Designing a minibinder for a Jatrophihabitans nucleotidyltransferase family protein

The binder covers an exposed strand edge and a neighbouring helical surface on its target, a nucleotidyltransferase family protein from Jatrophihabitans. Nonpolar side chains fill the middle of this patch, with charged ones around the rim. All structures and binding effects described here are computed, and however plausible they look, none has been measured.

Target sequence: MTTGDEAVGVVLAAGAGRRMGAPKAELVVDGVRLLDRAIATLRGGGCTEVIAVVRDGVSASGARLVVNPDPDRGLASSLRLGLAAAETGGADIAVVLLVDVPGVNADAVRRVRSTVAAALAAGRPGLAVATYSEGRGHPVALSRPHWQQAAAAAYGDTGLRAFMQRNPDLVTEVPCHGDSRDLDTPADLRALAACAIPAHDGRPRSLGNGGETQPPYAAPT

Starting binder, 65 residues: MKRLEVYDLKGNFLFAYAFKGDESYKKFKVPEWIIKEYQYWLFIKKSGQEIRVAVPANRIVKIKE

Modelled complex:
């Protein structure tokens, strides 16, 4: 039952994490690497396949990997590689997620994916961007006819923002719940841990370990 | 262990990717709009996982076993 609303997840995960001292994909929050969390979020939101654009040496299960040869050129190079990989498959929608936004949930993925799917069914290819109290965030879903144009518009670290700014008529804002903050510094990581500590259990200590041992992959059902 | 070695057009070594010897590989077609920037090499693990290694288009690739 392929109808033209099949979606591929694309996680941009090649960031060096210089302020964190480790590649962003390898950072651990509540016992789960950011990359593994992002893959699970995309799958939980209805992306049956996931492409992860990574730097050399990063591995993951549950995704098709694209190794970016020069990830320090900025986000645009990873976006181009991810969308090019998506185009070799049969999906009509790409849902793009950055690896460093761990508060983005599977519901946000489902909402932007469904919005583009409905627009495609109505003959209106376009984009859907998740919005939060702070404004536009991630994920962004975009229909296949726009992948090349979005990749071409990106430069440096703009990602999909450049394309959306040039093409406001193609963009639907989709209100989402969750936390759109990116992890850029150790302070960001500590702030996330403070929000996540369960009051009833008294268990969590620090991000990266000491939390619940139940895997997050079982959350969607 | 197998290596995908990358050289500039003058033959200088630039970098390599390492992969296990039981993975299959082939040069993979890329969409026309990116072909001037990259060539792709596809590795498929026994698990079925696909790994695409992007190499700049103006580079020489050698597979070493």
């Amino acid at each position: 039952m392929t109808t033209g609303d099949e979606a591929v997840g694309v996680v941009l995960a090649a960031g060096a994490g210089r302020r964190m001292g480790a590649p962003k994909a390898e950072l651990v929050v509540d016992g789960v690497r950011l990359l593994d969390r992002a893959i699970a979020t995309l799958r939980g939101g209805g992306c049956t396949e996931v492409i992860a654009v990574v730097r050399d040496g990063v591995s993951a299960s549950g995704a098709r990997l694209v190794v970016n040869p020069d990830p320090d050129r900025g986000l645009a190079s990873s976006l181009r590689l991810g969308l090019a990989a998506a185009e070799t498959g049969g999906a009509d929608i790409a849902v793009v997620l950055l690896v460093d936004v761990p508060g983005v949930n599977a519901d946000a993925v489902r909402r932007v994916r469904s919005t583009v799917a409905a627009a495609l069914a109505a003959g209106r290819p376009g984009l859907a961007v998740a919005t939060y109290s702070e404004g536009r965030g991630h994920p962004v879903a975009l229909s296949r006819p726009h992948w090349q144009q979005a990749a071409a518009a990106a430069y440096g670290d703009t990602g999909l923002r450049a394309f959306m700014q040039r093409n406001p008529d193609l963009v639907t804002e989709v209100p989402c719940h969750g936390d759109s903050r990116d992890l850029d510094t150790p302070a960001d990581l500590r702030a996330l841990a403070a929000c996540a500590i369960p009051a009833h259990d008294g268990r969590p200590r620090s991000l990266g370990n000491g939390g619940e041992t139940q895997p997050p992959y079982a959350a969607p059902t | 262990m197998k290596r995908l070695e990358v050289y500039d057009l003058k033959g200088n070594f630039l970098f390599a990717y390492a992969f296990k010897g039981d993975e299959s590989y082939k040069k993979f077609k890329v969409p026309e709009w990116i072909i001037k920037e990259y060539q792709y090499w596809l590795f498929i693990k026994k698990s079925g996982q696909e790994i695409r290694v992007a190499v700049p288009a103006n580079r020489i690739v050698k597979i070493k076993e």

Every edit is in the binder, and each design is built from and compared with the best design so far.

1. What do Tyr17→Phe and Arg52→Glu do together? Tyr17 rests on target Asp56 and Val67. Arg52 pairs with the target strand, touches its Val66 and hydrogen-bonds to target Thr88, but sits near the like-charged target Arg64. Prediction: The design ranks worse. It has no reliable modelled position, so neither the missing hydroxyl nor the charge reversal can be singled out.

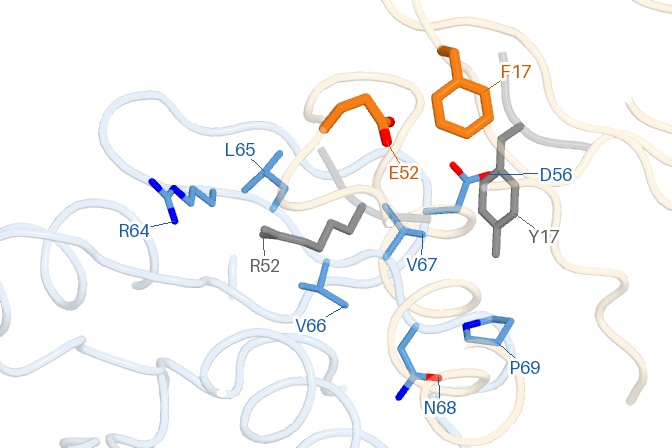
Tyr17→Phe and Arg52→Glu overlaid on the earlier pose near target Asp56, Arg64 and Val67, with old side chains gray, new ones orange and target residues blue. These views use one predicted model apiece and draw its polar contacts as dashes; the text follows the consensus of the predictions, so the two can differ.

2. How does Tyr38→Glu fare with Arg52→Leu? Tyr38 lies against target Pro69 and Leu81, and Arg52 against target Val66. Prediction: Binding is expected to be weaker. Placement is uncertain, but swapping a ring for a charge beside nonpolar residues is a plausible cost.

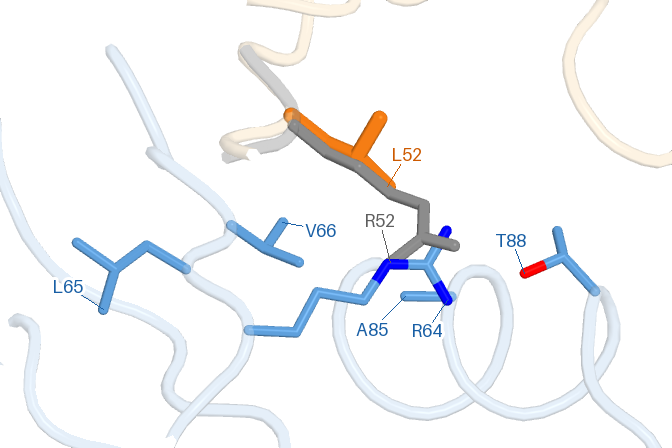
Arg52→Leu near target Arg64, Val66 and Thr88.

3. What follows from Tyr40→Ala? This strand tyrosine touches target Leu81 and hydrogen-bonds to its backbone. Prediction: Computed affinity is lower. No dependable pose emerges, though alanine probably leaves empty the space that the ring fills.

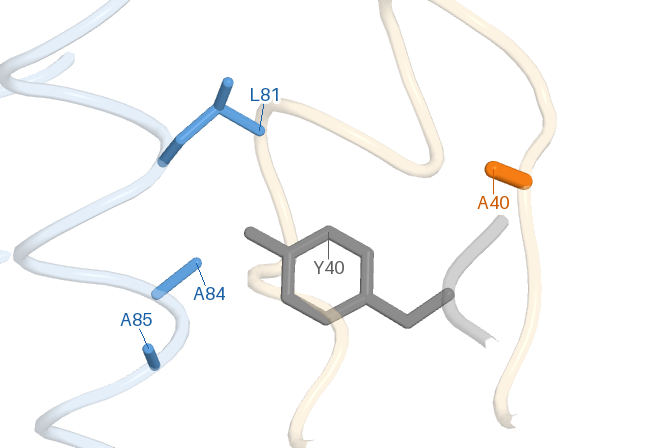
Tyr40→Ala overlaid on the earlier pose near target Leu81, Ala84 and Ala85.

4. What about Tyr38→Phe with Glu50→Asp? Tyr38 covers target Pro69 and Leu81, while Glu50 touches target Arg64 and pairs with the backbone of target Leu65. Prediction: This design ranks lower. With its contacts unresolved, either the lost hydroxyl or the shorter acid could be responsible.

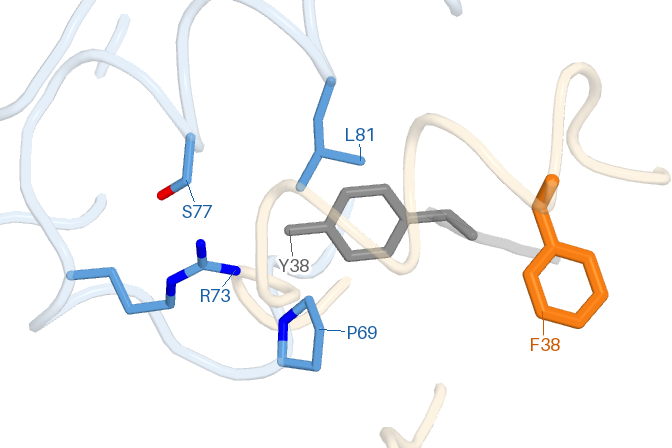
Tyr38→Phe overlaid on the earlier pose near target Pro69, Arg73 and Leu81.

5. How do Phe15→Arg and Tyr40→Phe affect the interface? Phe15 only grazes target Pro69, and Tyr40 both touches and hydrogen-bonds to target Leu81. Prediction: The design ranks better, and both edits are carried forward. Arg15 hydrogen-bonds to the backbone of target Pro69, while Phe40 stays against Leu81 without the hydrogen bond. The ring may be what matters at position 40, although the credit cannot be divided.

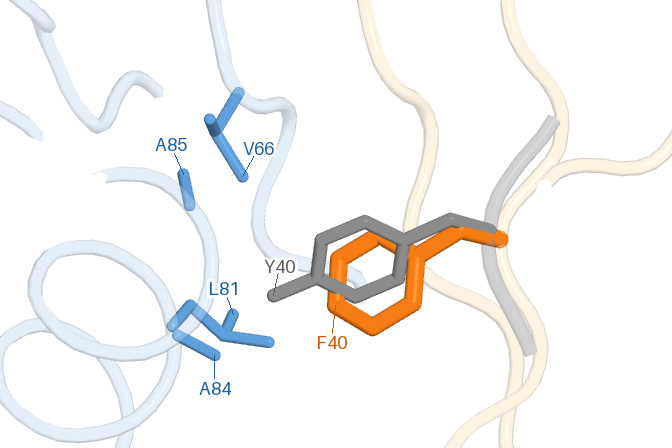
Tyr40→Phe near target Val66, Leu81, Ala84 and Ala85.

6. What happens with Arg15→Ile and Val53→Asp? Arg15 bonds to target Pro69, and Val53, on the binder's pairing strand, meets target Val67. Prediction: Computed affinity is far lower. The complex cannot be modelled with confidence, but isoleucine cannot make arginine's hydrogen bond, and aspartate probably pays for shedding water beside a valine.

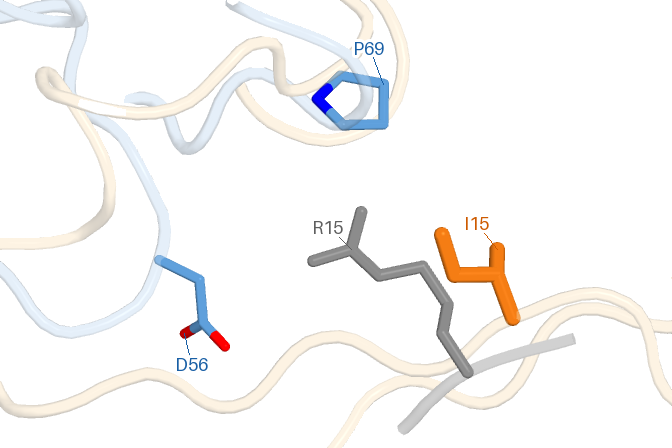
Arg15→Ile overlaid on the earlier pose near target Asp56 and Pro69.

7. What does Arg52→Ile do alone? Arg52, still close to target Arg64, now touches target Val66 and Ala85 and hydrogen-bonds to target Ala85 and Thr88. Prediction: The design is predicted to bind far more tightly and becomes the best design so far. Ile52 keeps the backbone pairing and lies against target Arg64 and Val66. Binder Phe40 gains target Ala84, while binder Val53 and Ala54 lose their packing against target Val67 and Pro69, respectively. Relief of charge repulsion, with a branched side chain suited to strands, probably explains the gain. Glutamate and leucine also remove the positive charge, but their companion edits obscure their own effects.

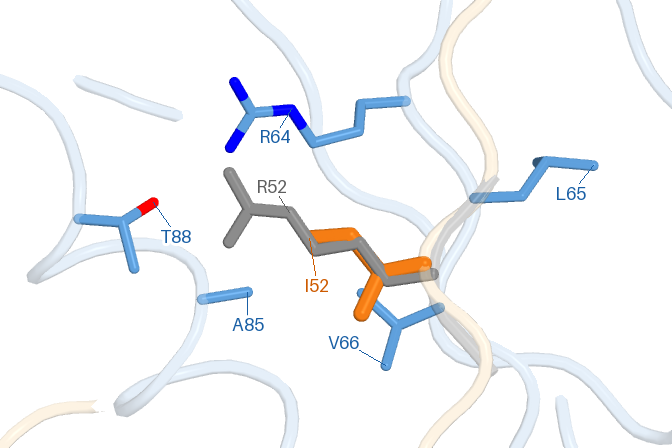
Arg52→Ile near target Arg64, Leu65 and Val66.

8. Does Glu37→Asp matter? This loop glutamate forms a salt bridge with target Arg80. Prediction: The ranking is about the same, and Glu37 stays. The shorter aspartate makes no lasting contact, suggesting that this bridge contributes little.

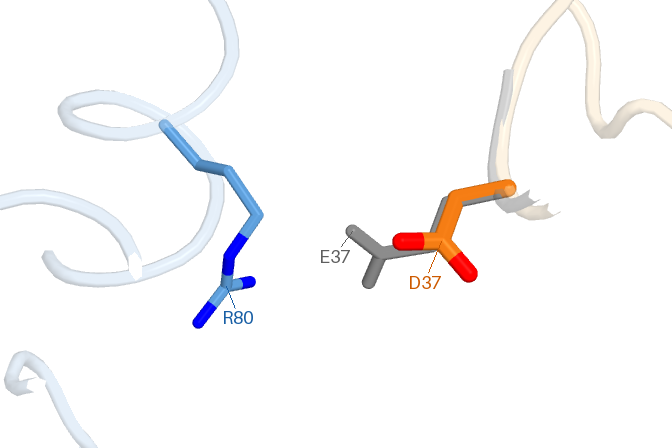
Glu37→Asp near target Arg80.

9. What comes of Phe40→Met with Ala54→Phe? Phe40 touches target Leu81 and Ala84. Ala54 also meets Leu81 and pairs with the backbone of target Val67. Prediction: The pair is predicted to diminish binding. Phe54 spreads over target Val66, Pro69, Leu81 and Ala84, whereas Met40 merely brushes target Thr88. The new ring may not make up for the one removed.

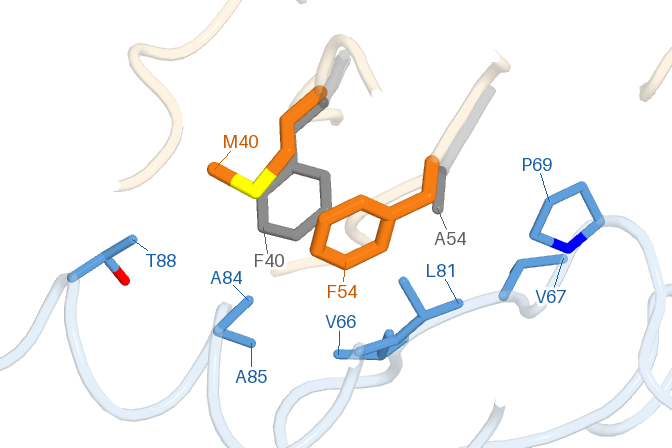
Phe40→Met and Ala54→Phe near target Val66, Pro69, Leu81 and Ala84.

10. How does Pro56→Leu fare? Pro56, on the pairing strand, sits against target Pro69. Prediction: It ranks far worse. No trustworthy pose shows why, but proline's compact, rigid ring may provide a shape that leucine cannot.

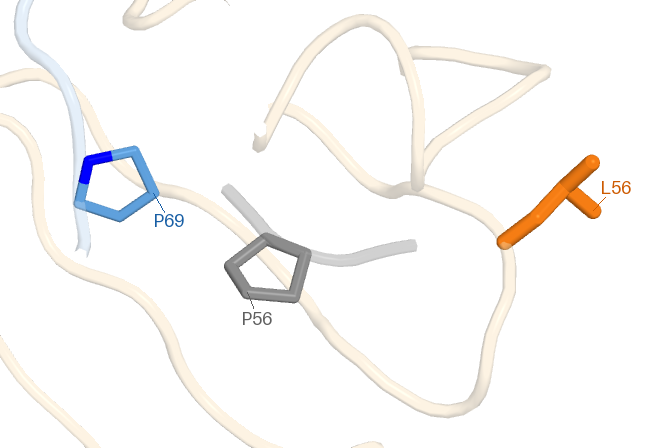
Pro56→Leu overlaid on the earlier pose near target Pro69.

11. What do Gln49→Phe and Glu50→Met bring? Gln49 hydrogen-bonds to the backbone of target Ala60 and Ala63. Glu50 pairs with target Leu65 and now forms a salt bridge with target Arg64. Prediction: The design is expected to bind more weakly. Phe49 touches Leu65 and Met50 touches Arg64, but those polar links vanish, and binder Ile52 loses Arg64. Nonpolar contact seems a poor substitute at this end of the strand.

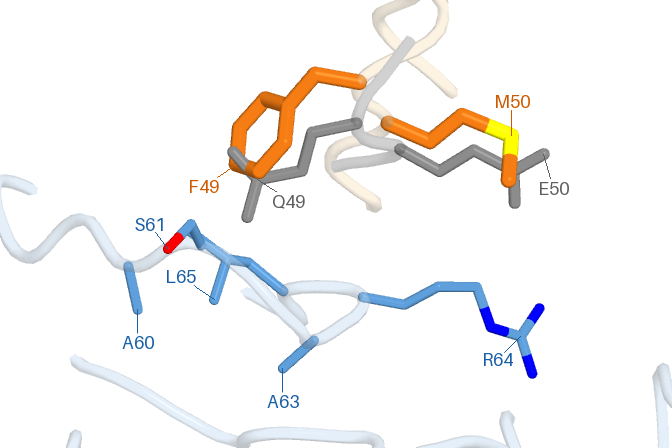
Gln49→Phe and Glu50→Met near target Ala60, Ala63, Arg64 and Leu65.

12. What about two loop edits, Asp22→Ile and Phe28→Leu? Asp22 has no persistent target contact, and Phe28 leans on target Thr88. Prediction: The design ranks higher, and both edits are kept. Ile22 stays off the interface, Leu28 still meets Thr88, and binder Phe40 gains target Ala85. The smaller leucine may let its neighbours settle, but the contacts explain little.

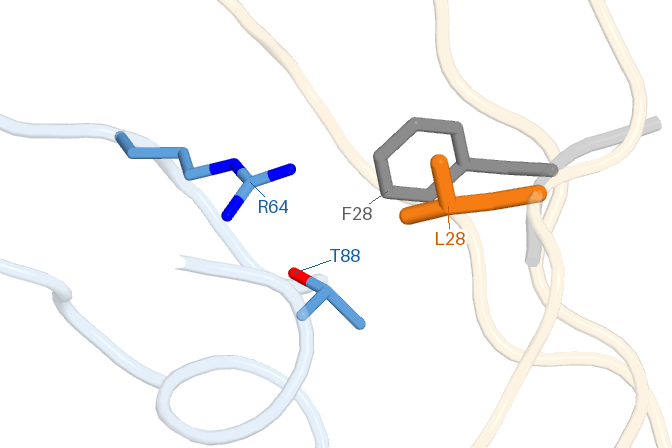
Phe28→Leu near target Arg64 and Thr88.

13. How does Tyr38→Glu combine with Leu42→Phe? Tyr38 covers target Pro69 and Leu81 and now hydrogen-bonds to target Arg73, while Leu42 skims target Arg64. Prediction: Modelled affinity is far lower. Glu38 retains only Leu81, and Phe42 finds no stable partner. Both designs containing Glu38 rank worse, which points to the lost tyrosine without isolating it.

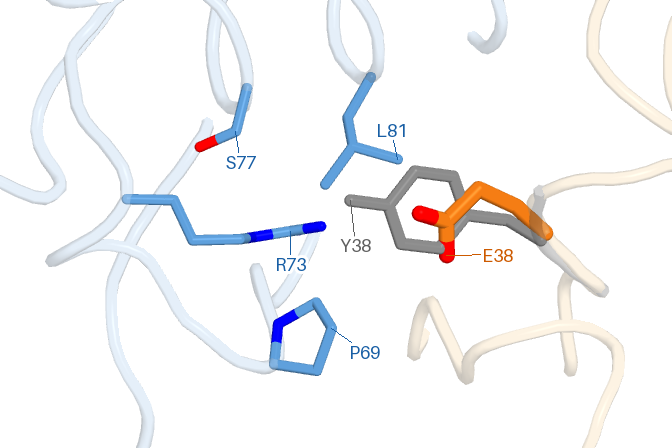
Tyr38→Glu near target Pro69, Arg73 and Leu81.

14. Does Ile51→Val change anything? Ile51, on the pairing strand, rests on target Leu65. Prediction: Computed affinity is essentially unchanged, and Ile51 remains. Valine keeps the contact, so the extra carbon appears dispensable.

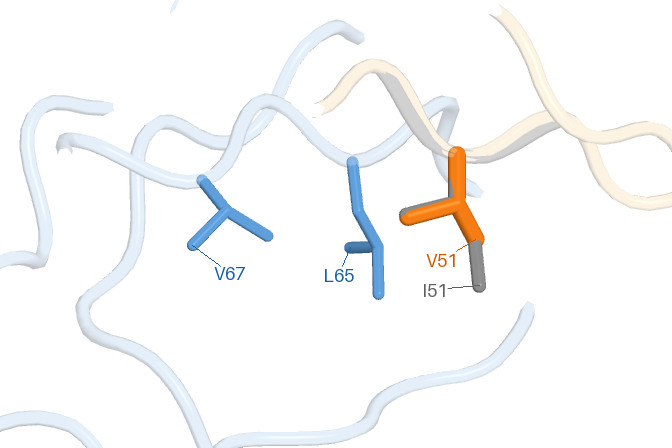
Ile51→Val near target Leu65 and Val67.

15. What results from Glu37→Asp with Ile51→Trp? The old residues meet target Arg80 and Leu65, respectively. Prediction: The design ranks lower. Asp37 holds the salt bridge here, and Trp51 reaches target Ser59, Leu65 and Val67. Since Glu37→Asp alone is about neutral, the bulky tryptophan is the likelier cause, despite its wider contact.

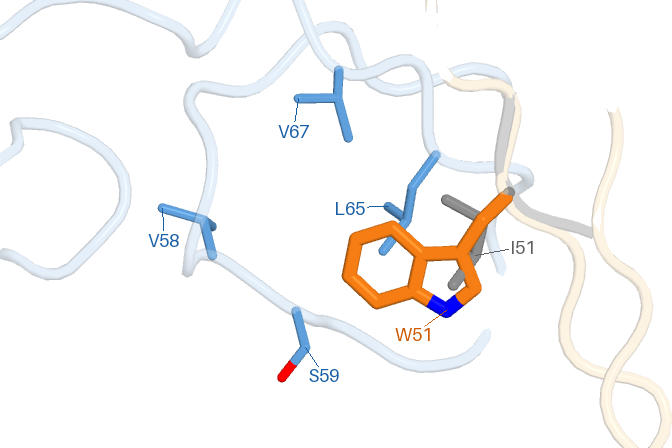
Ile51→Trp near target Ser59, Leu65 and Val67.

16. What do Ala18→Leu and Arg59→Lys do? Neither the strand alanine nor the loop arginine touches the target consistently. Prediction: The ranking hardly moves, and neither edit is kept. The replacements also lack regular contacts, which probably explains the result.

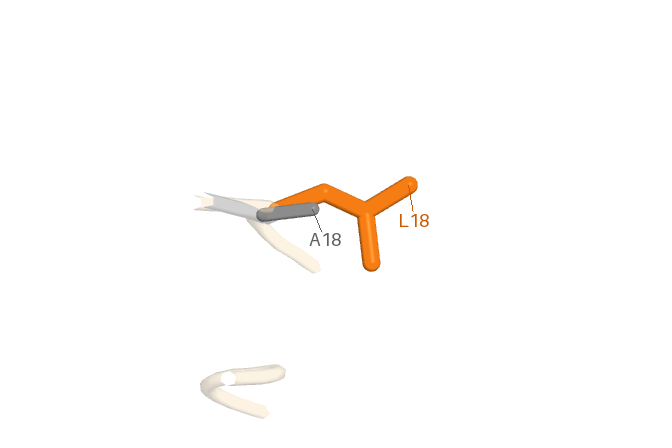
Ala18→Leu, with no target residue near enough to draw.

The best design overall is design 12, which ranks far better than the start and has a confidently modelled interface. It carries Phe15→Arg, Asp22→Ile, Phe28→Leu, Tyr40→Phe and Arg52→Ile.

Final binder: MKRLEVYDLKGNFLRAYAFKGIESYKKLKVPEWIIKEYQFWLFIKKSGQEIIVAVPANRIVKIKE

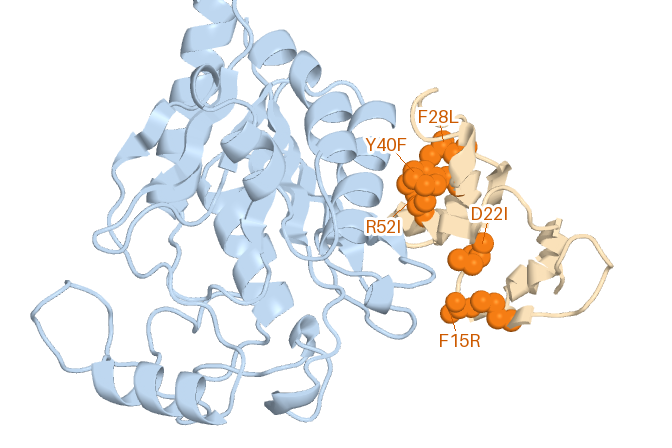
The whole final complex, with the target pale blue, the binder pale orange and side chains that differ from the start as orange spheres.

The predictions favor a binder strand whose positions 50, 52 and 54 pair with target Leu65 and Val67. The clearest preference is isoleucine over arginine at 52, beside target Arg64. Along that strand, they favor polar Gln49 and Glu50, isoleucine or valine at 51, nonpolar Val53, small Ala54 and proline at 56.

Over target Pro69 and the helix bearing Leu81, they favor binder Tyr38, a ring at 40 and hydrogen-bonding Arg15. Binder Leu28, Pro31, Trp33 and Ile34 add nonpolar helix contacts, though the last three are untested. The predictions argue against alanine at 40 and leucine at 56 and, less certainly because the edits come in pairs, against acids at 38 or 53 and bulky rings at 49, 51 or 54.